A tryptophan on a loop of the target, just ahead of a strand, offers a binder two things at once: a broad ring to lean on and a backbone to hydrogen-bond with. The target is a PilZ domain-containing protein from Sphingomonadaceae, and its partner here is a 92-residue minibinder. Every structure and binding effect below is computed, not measured.

Target sequence: MGVTILCEVRQGTRPWKMARLEDLSPGGFRIAWFPEARPELPLRIRIPGMQLLTARICWERDAVIGCEFEAPLHIAVFEHIVQSTQTA

Starting binder: QSRQQMKNFVRLGFKMAKARENEPGNSSFKELKAMAGYLAGDPSVKKEKLESAGGSKMSPKDMLKKMFSPSEMKILAEEAVEIVAEEKAAAQ

In silico complex, binder last:
């Protein structure tokens, strides 16, 4: 299921940027377009309604990045995020 | 995603970014405002340049094309018109 969320992301000292987060699961997600990623640096993410999260870049292809959360989301947190995209 | 889900996530993203518009080192609200203005037909944003994650510059139009399909942009444009109107009214 292609759940889409607009989130804020950054790496290092770069500014927070809007990003389109896709294919969210408790373990990870994909960002549809994130050019010039630095795969060696953590990715900081702010999803609406959530506290700051951290992920790592597992792969990159054509400015799409596949990411894994540093710690998997608790299932209740994941379900809350999904529900918020359906009821906001 | 359904049409309503697309409208919902845009609203959530806008609300989140607006809450942090004054945060040092945050460009997310500026980016969303420029993209919404472009979709709503605001001529003042067509010359605006937005910085990518790596420092490259691009227009709000080009950024939208990278993030959304043409059909998604039609849905987002409907919502952007409402968002821009609400922001204008709130500024009075």
């Amino acid at each position: 299921m292609g759940v889409t969320i607009l989130c804020e992301v950054r790496q290092g000292t770069r500014p927070w940027k809007m990003a389109r987060l896709e294919d969210l699961s408790p373990g990870g997600f994909r960002i549809a377009w994130f050019p010039e990623a630095r795969p060696e640096l953590p990715l900081r993410i702010r999803i609406p309604g959530m506290q700051l999260l951290t992920a790592r870049i597992c792969w990159e292809r054509d400015a799409v990045i596949g990411c894994e959360f540093e710690a998997p989301l608790h299932i209740a947190v994941f379900e809350h995020i999904v529900q918020s995209t359906q009821t906001a | 995603q359904s049409r309503q889900q697309m409208k919902n996530f845009v609203r959530l993203g806008f609300k989140m970014a607006k809450a942090r518009e004054n945060e040092p080192g945050n460009s997310s609200f500026k980016e969303l405002k420029a993209m919404a203005g472009y979709l709503a037909g605001d001529p003042s944003v067509k010359k605006e340049k937005l910085e990518s994650a790596g420092g490259s510059k691009m227009s709000p139009k080009d950024m939208l094309k990278k993030m959304f399909s043409p059909s998604e942009m039609k849905i987002l444009a409907e919502e952007a018109v409402e968002i821009v109107a609400e922001e204008k009214a709130a500024a009075q």

That tryptophan is target W16. All changes are made in the binder, and each mutant is compared with the baseline, the best design so far.

Q: Binder F9, in helix 1, rests against target T4 and L6. Is F9→M predicted to be a stronger binder?

A: Yes, stronger, and it becomes the baseline. Methionine keeps those neighbors and also reaches target I5, perhaps because a flexible chain follows this strand better than a rigid ring.

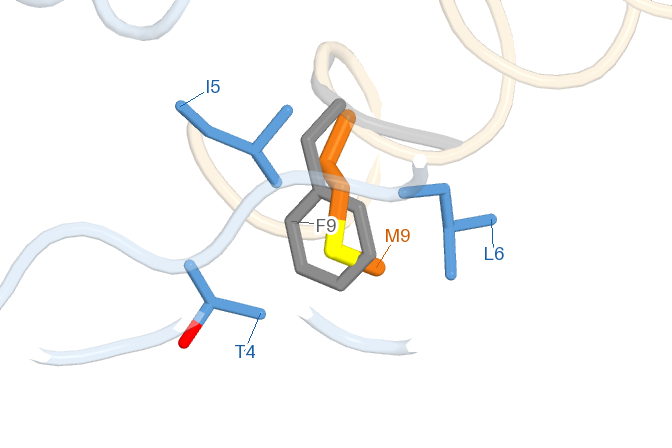
F9→M, with the old side chain gray, the new one orange, and target T4, I5 and L6 blue. Here and below, any dashes link polar atoms that lie close in one sampled model; the text goes by what most predictions agree on, which may be fewer bonds.

Q: Binder R20, in helix 1, forms a salt bridge with target E8 but lies against positively charged target R46. Should I expect R20→E to leave binding intact, or change it?

A: Change it, for the worse, in the prediction. Glutamate pairs with target R46 but now sits near the negative E8. The reversal seems to swap one repulsion for another on poorer terms.

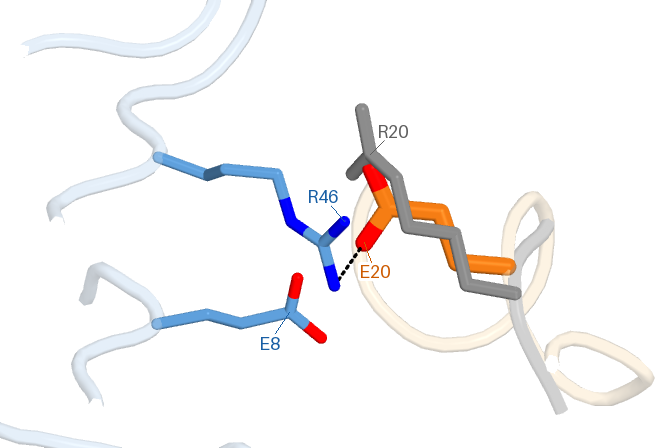
R20→E beside target E8 and R46.

Q: Binder S27, in helix 2, hydrogen-bonds to target W16's backbone, and K66, in helix 3, touches target W33. In which direction do S27→V and K66→W, together with R20→E, push predicted binding?

A: Sharply downward, with no reliable bound structure to explain why. R20→E alone costs less, so the other changes probably contribute.

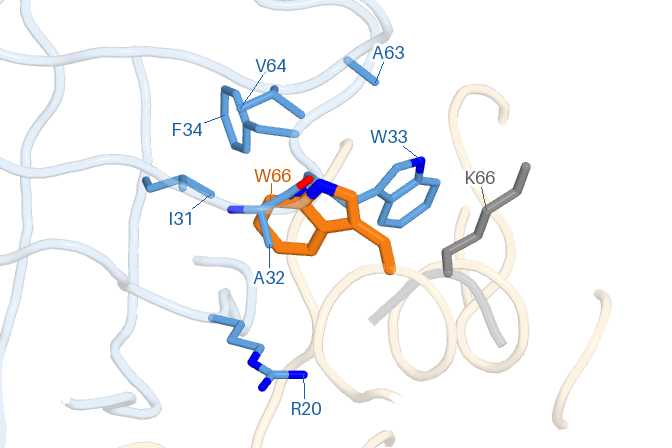
K66→W overlaid on the baseline pose, near target R20, W33 and F34.

Q: Binder M58, in strand 2, leans on target W33. Is M58→K a stronger binder in the model?

A: No, it's weaker. Lysine still touches W33, so the contacts don't explain the loss. Placing a charge in a partly sheltered spot may be the cost.

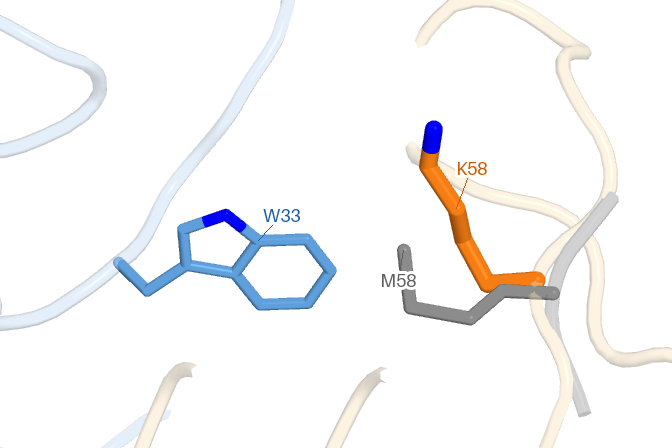
M58→K beside target W33.

Q: Binder A17 grazes target E8 and M18, and loop residue N26 touches target W16. Binder S28, in helix 2, nestles against target M18 and hydrogen-bonds to E8 and W16's backbone. Should I expect A17→S, N26→D and S28→E to leave binding intact?

A: No, predicted binding is far worse, and the binder cannot be placed with confidence. New acids near target E8 could repel it, though no change is isolated.

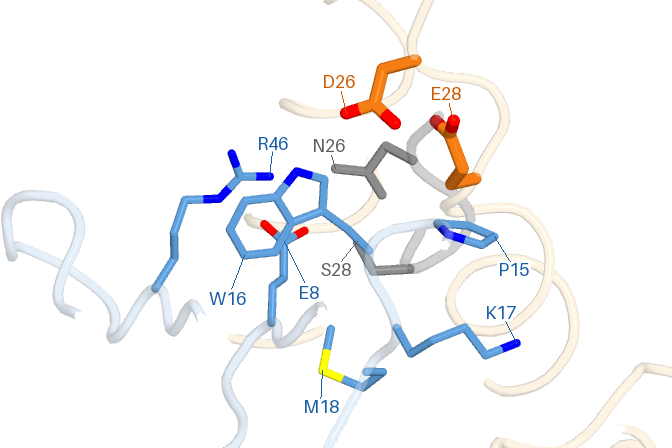
S28→E and N26→D overlaid on the baseline pose, near target E8, W16 and M18.

Q: In helix 1, binder Q5 touches target Q86, while M16 lies among target C7, E8, R46, I47 and P48. Binder S52, in strand 1, hydrogen-bonds to target E36. Which way do Q5→H, M16→R and S52→A push modelled binding?

A: Far downward. H5 only brushes target T85 and Q86, A52 meets target W33, and R16 retains just target P48. Losing methionine's snug fit, and bringing positive charge toward target R46, is a plausible but unisolated cause.

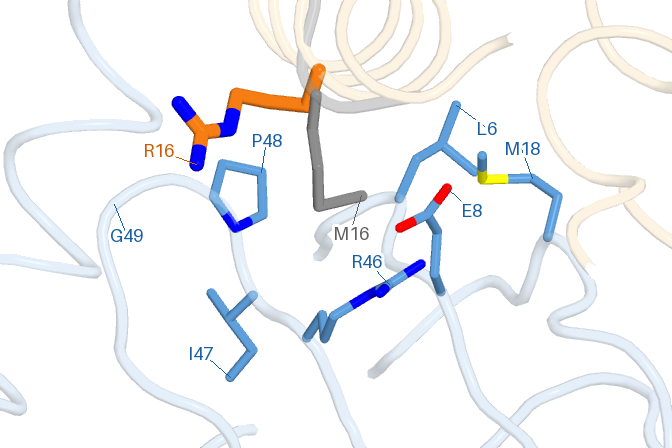
M16→R among target E8, R46, I47 and P48.

Q: Binder E31, in helix 2, makes a salt bridge with target K17 and a hydrogen bond to target M18's backbone. Is E31→F predicted to bind more strongly?

A: No, more weakly. The ring touches M18 but can make neither polar interaction. Binder E51 picks up a salt bridge with target K17, apparently without making up the difference.

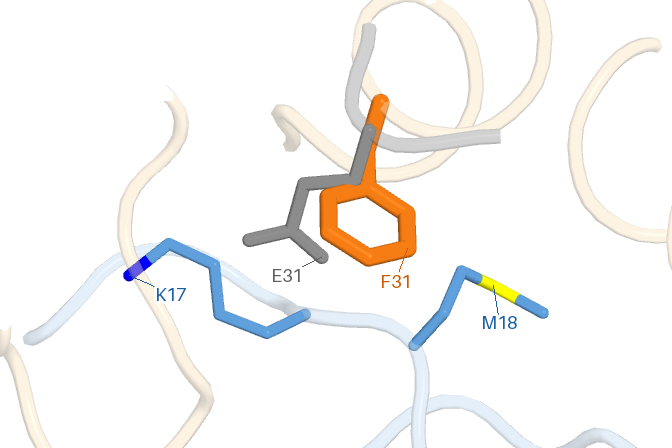
E31→F beside target K17 and M18.

Q: Binder S28 hydrogen-bonds to target E8 and W16. Should I expect S28→Y on its own to preserve binding, or change it?

A: Change it, much for the worse, by prediction. Tyrosine touches target E8 and M18, but those hydrogen bonds disappear. Its bulk probably keeps the backbones apart.

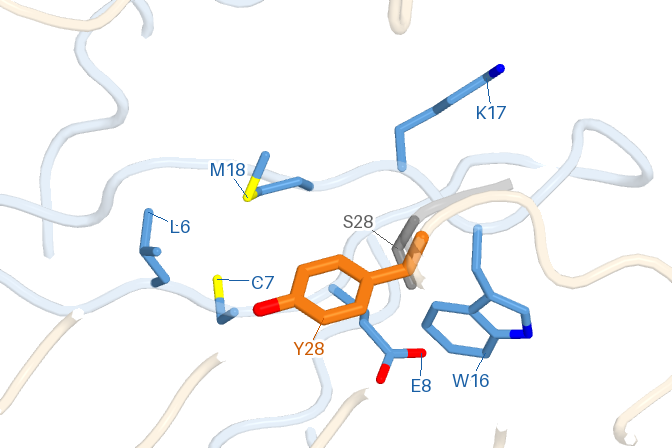
S28→Y among target E8, W16, K17 and M18.

Q: Binder N8, in helix 1, bonds to target Q86's backbone, S28 to target E8 and W16, and the loop backbone at G54 to target E36. In which direction do N8→L, S28→Q and G54→Q push computed binding?

A: Downward. L8 touches target T85 and T87 without a hydrogen bond. Q28 keeps the bond to target E8 but loses the backbone pairing with W16, while Q54 gains bonds to target Q11 and R14. The new contacts seem not to repay the lost ones.

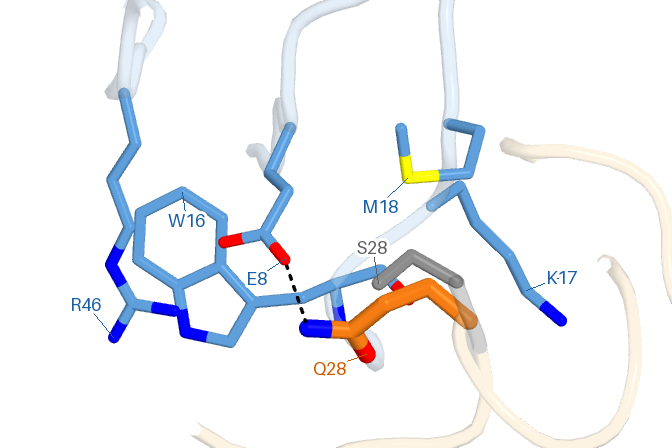
S28→Q among target E8, W16, K17 and M18.

Q: Binder S28 fits beside target E8, W16 and M18. Is S28→W expected to be a stronger binder?

A: No, a far weaker one. Tryptophan contacts target E8, K17 and M18, but binder positions 25, 27 and 28 all lose their backbone bonds to target W16. A large ring appears to pry the whole segment away.

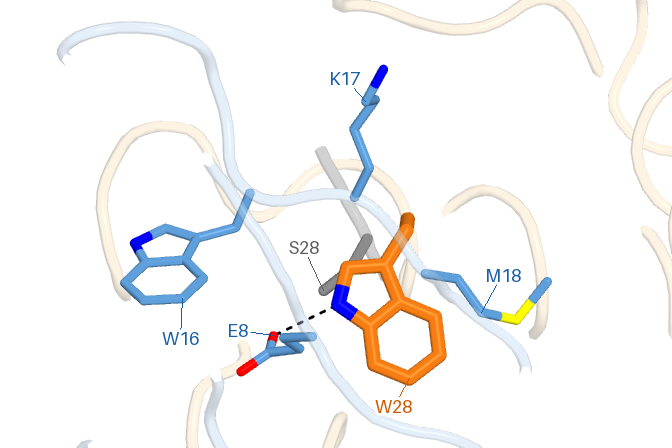
S28→W beside target E8, W16, K17 and M18.

Q: Binder M16 fills the patch around target C7 and I47, S27 bonds to target W16, and E31 pairs with target K17. Should I expect M16→N, S27→I and E31→Y to leave binding intact?

A: No, the prediction is much worse. N16 reaches only target P48, I27 keeps its backbone pairing and touches target P15, and Y31 meets K17 without a salt bridge. Lost packing and lost charge pairing may both matter.

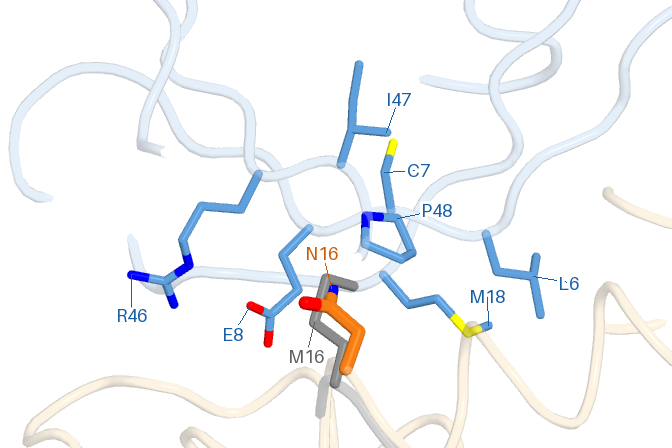
M16→N among target C7, E8, R46, I47 and P48.

Q: Binder L12, in helix 1, touches target P48, N26 touches target W16, and E72, in helix 4, forms a salt bridge with target R20. Where do L12→K, N26→D and E72→V push predicted binding?

A: Steeply downward, leaving no trustworthy arrangement of the complex. Valine cannot keep the salt bridge, but the blame can't be divided among these changes.

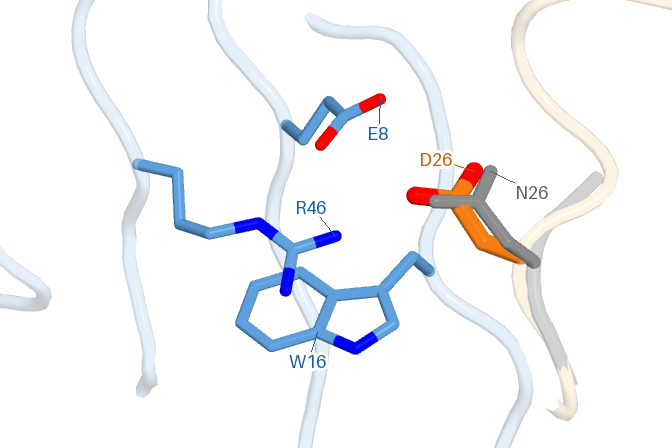
N26→D overlaid on the baseline pose, near target E8, W16 and R46.

Q: Binder K66 lies against target W33. Is K66→S a stronger binder in the model?

A: No, it binds about as well, and the baseline stays. Serine still touches W33, suggesting that lysine's length and charge are dispensable.

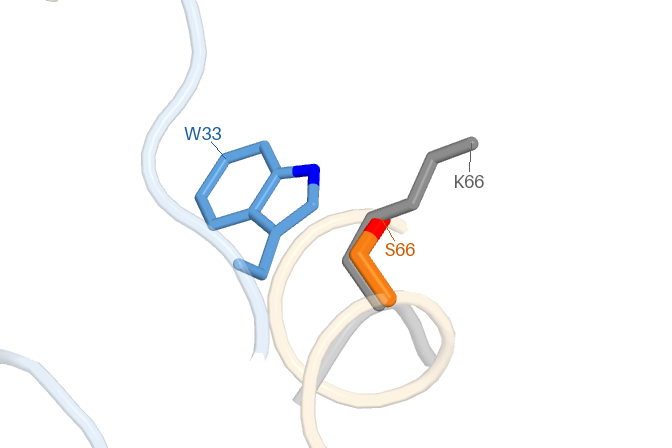
K66→S beside target W33.

Q: Binder Q5 contacts target Q86. Should I expect Q5→H alone to leave binding intact, or change it?

A: Leave it intact, by prediction, so it is not carried forward. Histidine instead touches target V3 and T85 and bonds to T4's backbone. This points toward M16→R or S52→A as the trouble in the earlier mutant containing Q5→H.

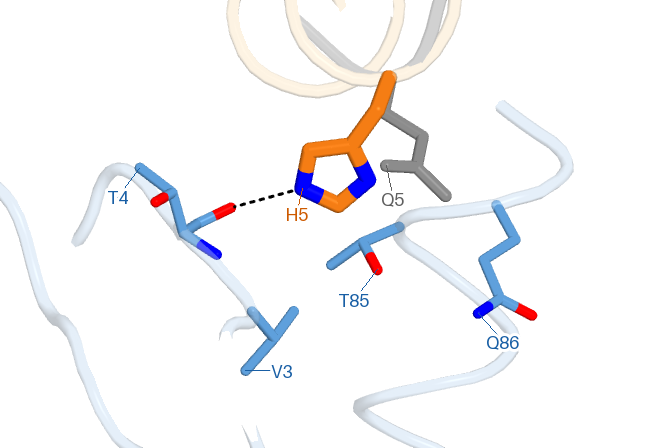
Q5→H among target V3, T4, T85 and Q86.

Q: The loop backbone at binder A53 hydrogen-bonds to target R14. In which direction does A53→P push modelled binding?

A: Nowhere much; it stays put, as does the baseline. Proline settles against target W33, F34 and P35, while the R14 bond and nearby bonds to target E36 vanish. The trade looks about even.

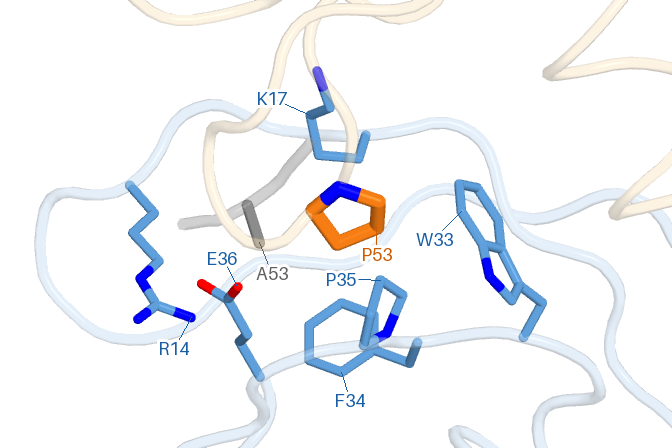
A53→P near target R14, W33, F34, P35 and E36.

Q: Binder F68, in a loop, rests on target R20. Is F68→E predicted to be a stronger binder?

A: No, far weaker, with no dependable bound structure. An acid beside arginine sounds attractive, but the ring may supply packing, or support the binder's fold, in a way glutamate cannot.

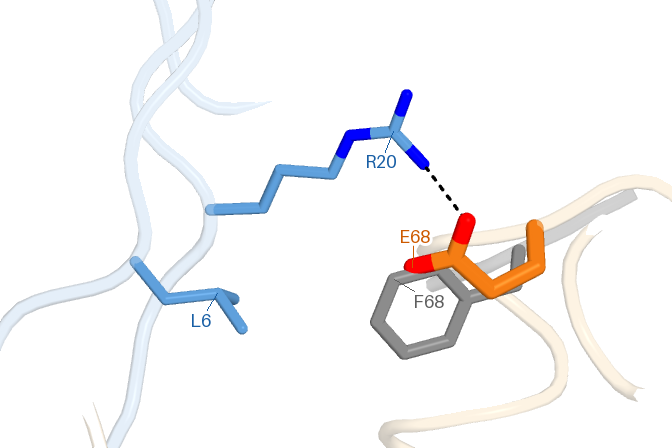
F68→E near target L6 and R20.

Q: Binder L12 touches target P48. Should I expect L12→N to leave binding intact, or change it?

A: Change it, for the better, in the prediction, and this becomes the baseline. Asparagine keeps P48, touches target A88 and hydrogen-bonds to the backbones of target S84 and T87. Its amide likely secures the target's tail, which leucine's side chain cannot bond to.

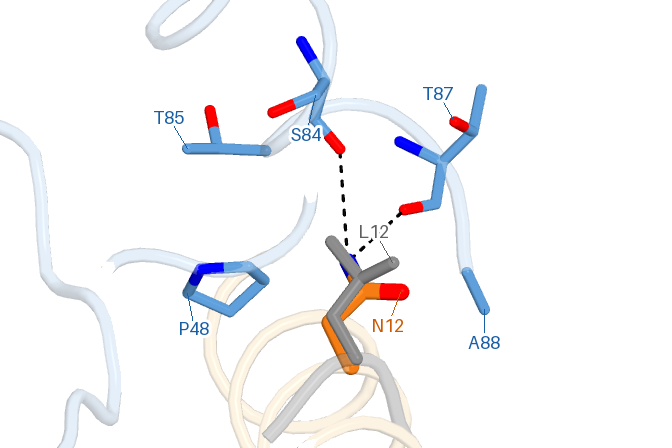
L12→N among target P48, S84, T87 and A88.

Q: Binder M6, in helix 1, skims target T4 and R20, K66 touches target W33, and F68 rests on target R20. Which way do M6→W, K66→W and F68→Y push computed binding?

A: Far downward, and the binder's placement becomes uncertain. Every change adds bulk, so crowding is possible, but there are no contacts to confirm it.

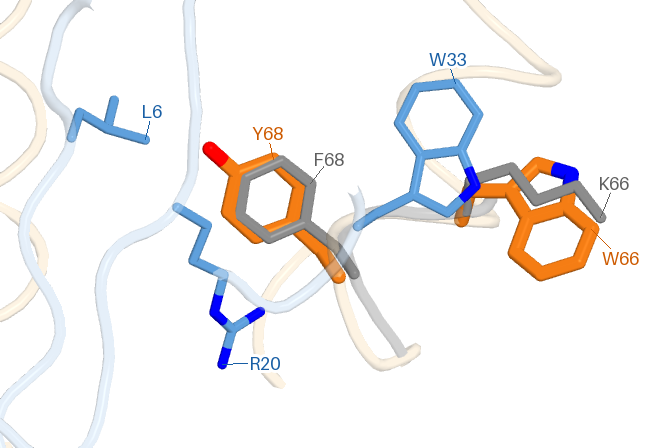
F68→Y and K66→W overlaid on the baseline pose, near target L6, R20 and W33.

Q: Binder K15, in helix 1, grazes target A88, loop residue G25 pairs backbones with target W16, and S52 bonds to target E36. Is the mutant with K15→R, G25→D and S52→L predicted to be stronger?

A: Yes, stronger, and all three changes are kept. D25 lies against target P15 and W16 and bonds to W16's backbone, L52 rests on target P35 and E36, and R15 remains peripheral. Closer packing on these loops may outweigh the lost contacts of binder E23 and N26, though no single change can take the credit.

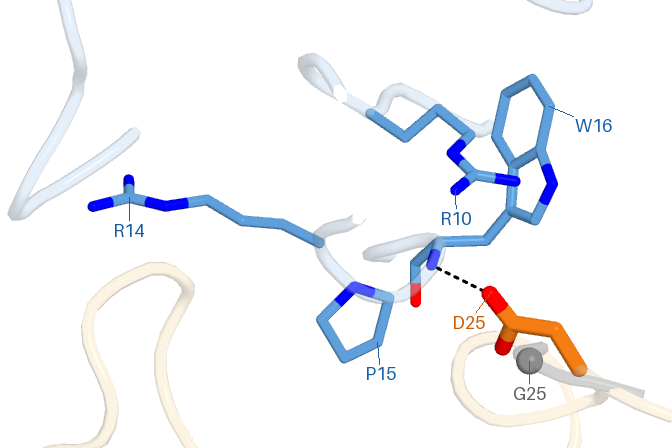
G25→D near target R10, R14, P15 and W16.

The best design overall carries F9→M, L12→N, K15→R, G25→D and S52→L, and is predicted to bind far better than the start.

Final binder: QSRQQMKNMVRNGFRMAKARENEPDNSSFKELKAMAGYLAGDPSVKKEKLELAGGSKMSPKDMLKKMFSPSEMKILAEEAVEIVAEEKAAAQ

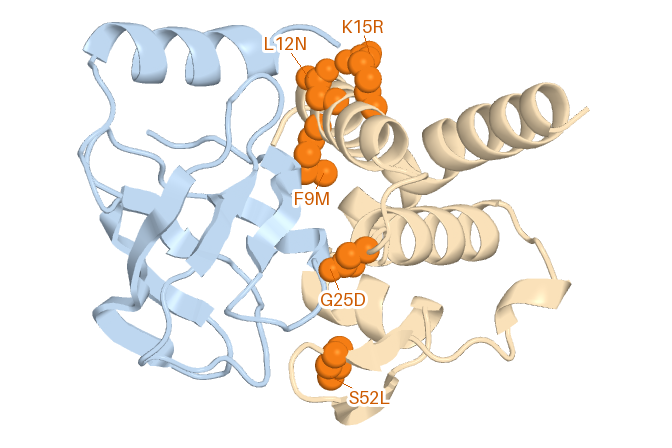
The final complex, with the target pale blue, the binder pale orange, and side chains that differ from the start as orange spheres.

So what does this target want? Along binder helix 1, the predictions favor flexible methionine at position 9 and asparagine at 12 to bond with the backbone of the target's tail. Binder M16 and N8 also look worth keeping, and D25 and L52 appear to suit the target's loops, though that evidence comes from combined changes.

Around target W16, the predictions favor a small serine at binder position 28 that lets the backbones meet, and glutamate at 31 facing target K17. Elsewhere they prefer binder M58 against target W33, binder F68 against target R20, and arginine over glutamate at binder position 20. Binder positions 5, 53 and 66 tolerate histidine, proline and serine, respectively. The changes to avoid are large rings at 28, charges in place of the nonpolar side chains at 58 and 68, and trading the salt bridge at 31 for aromatic bulk.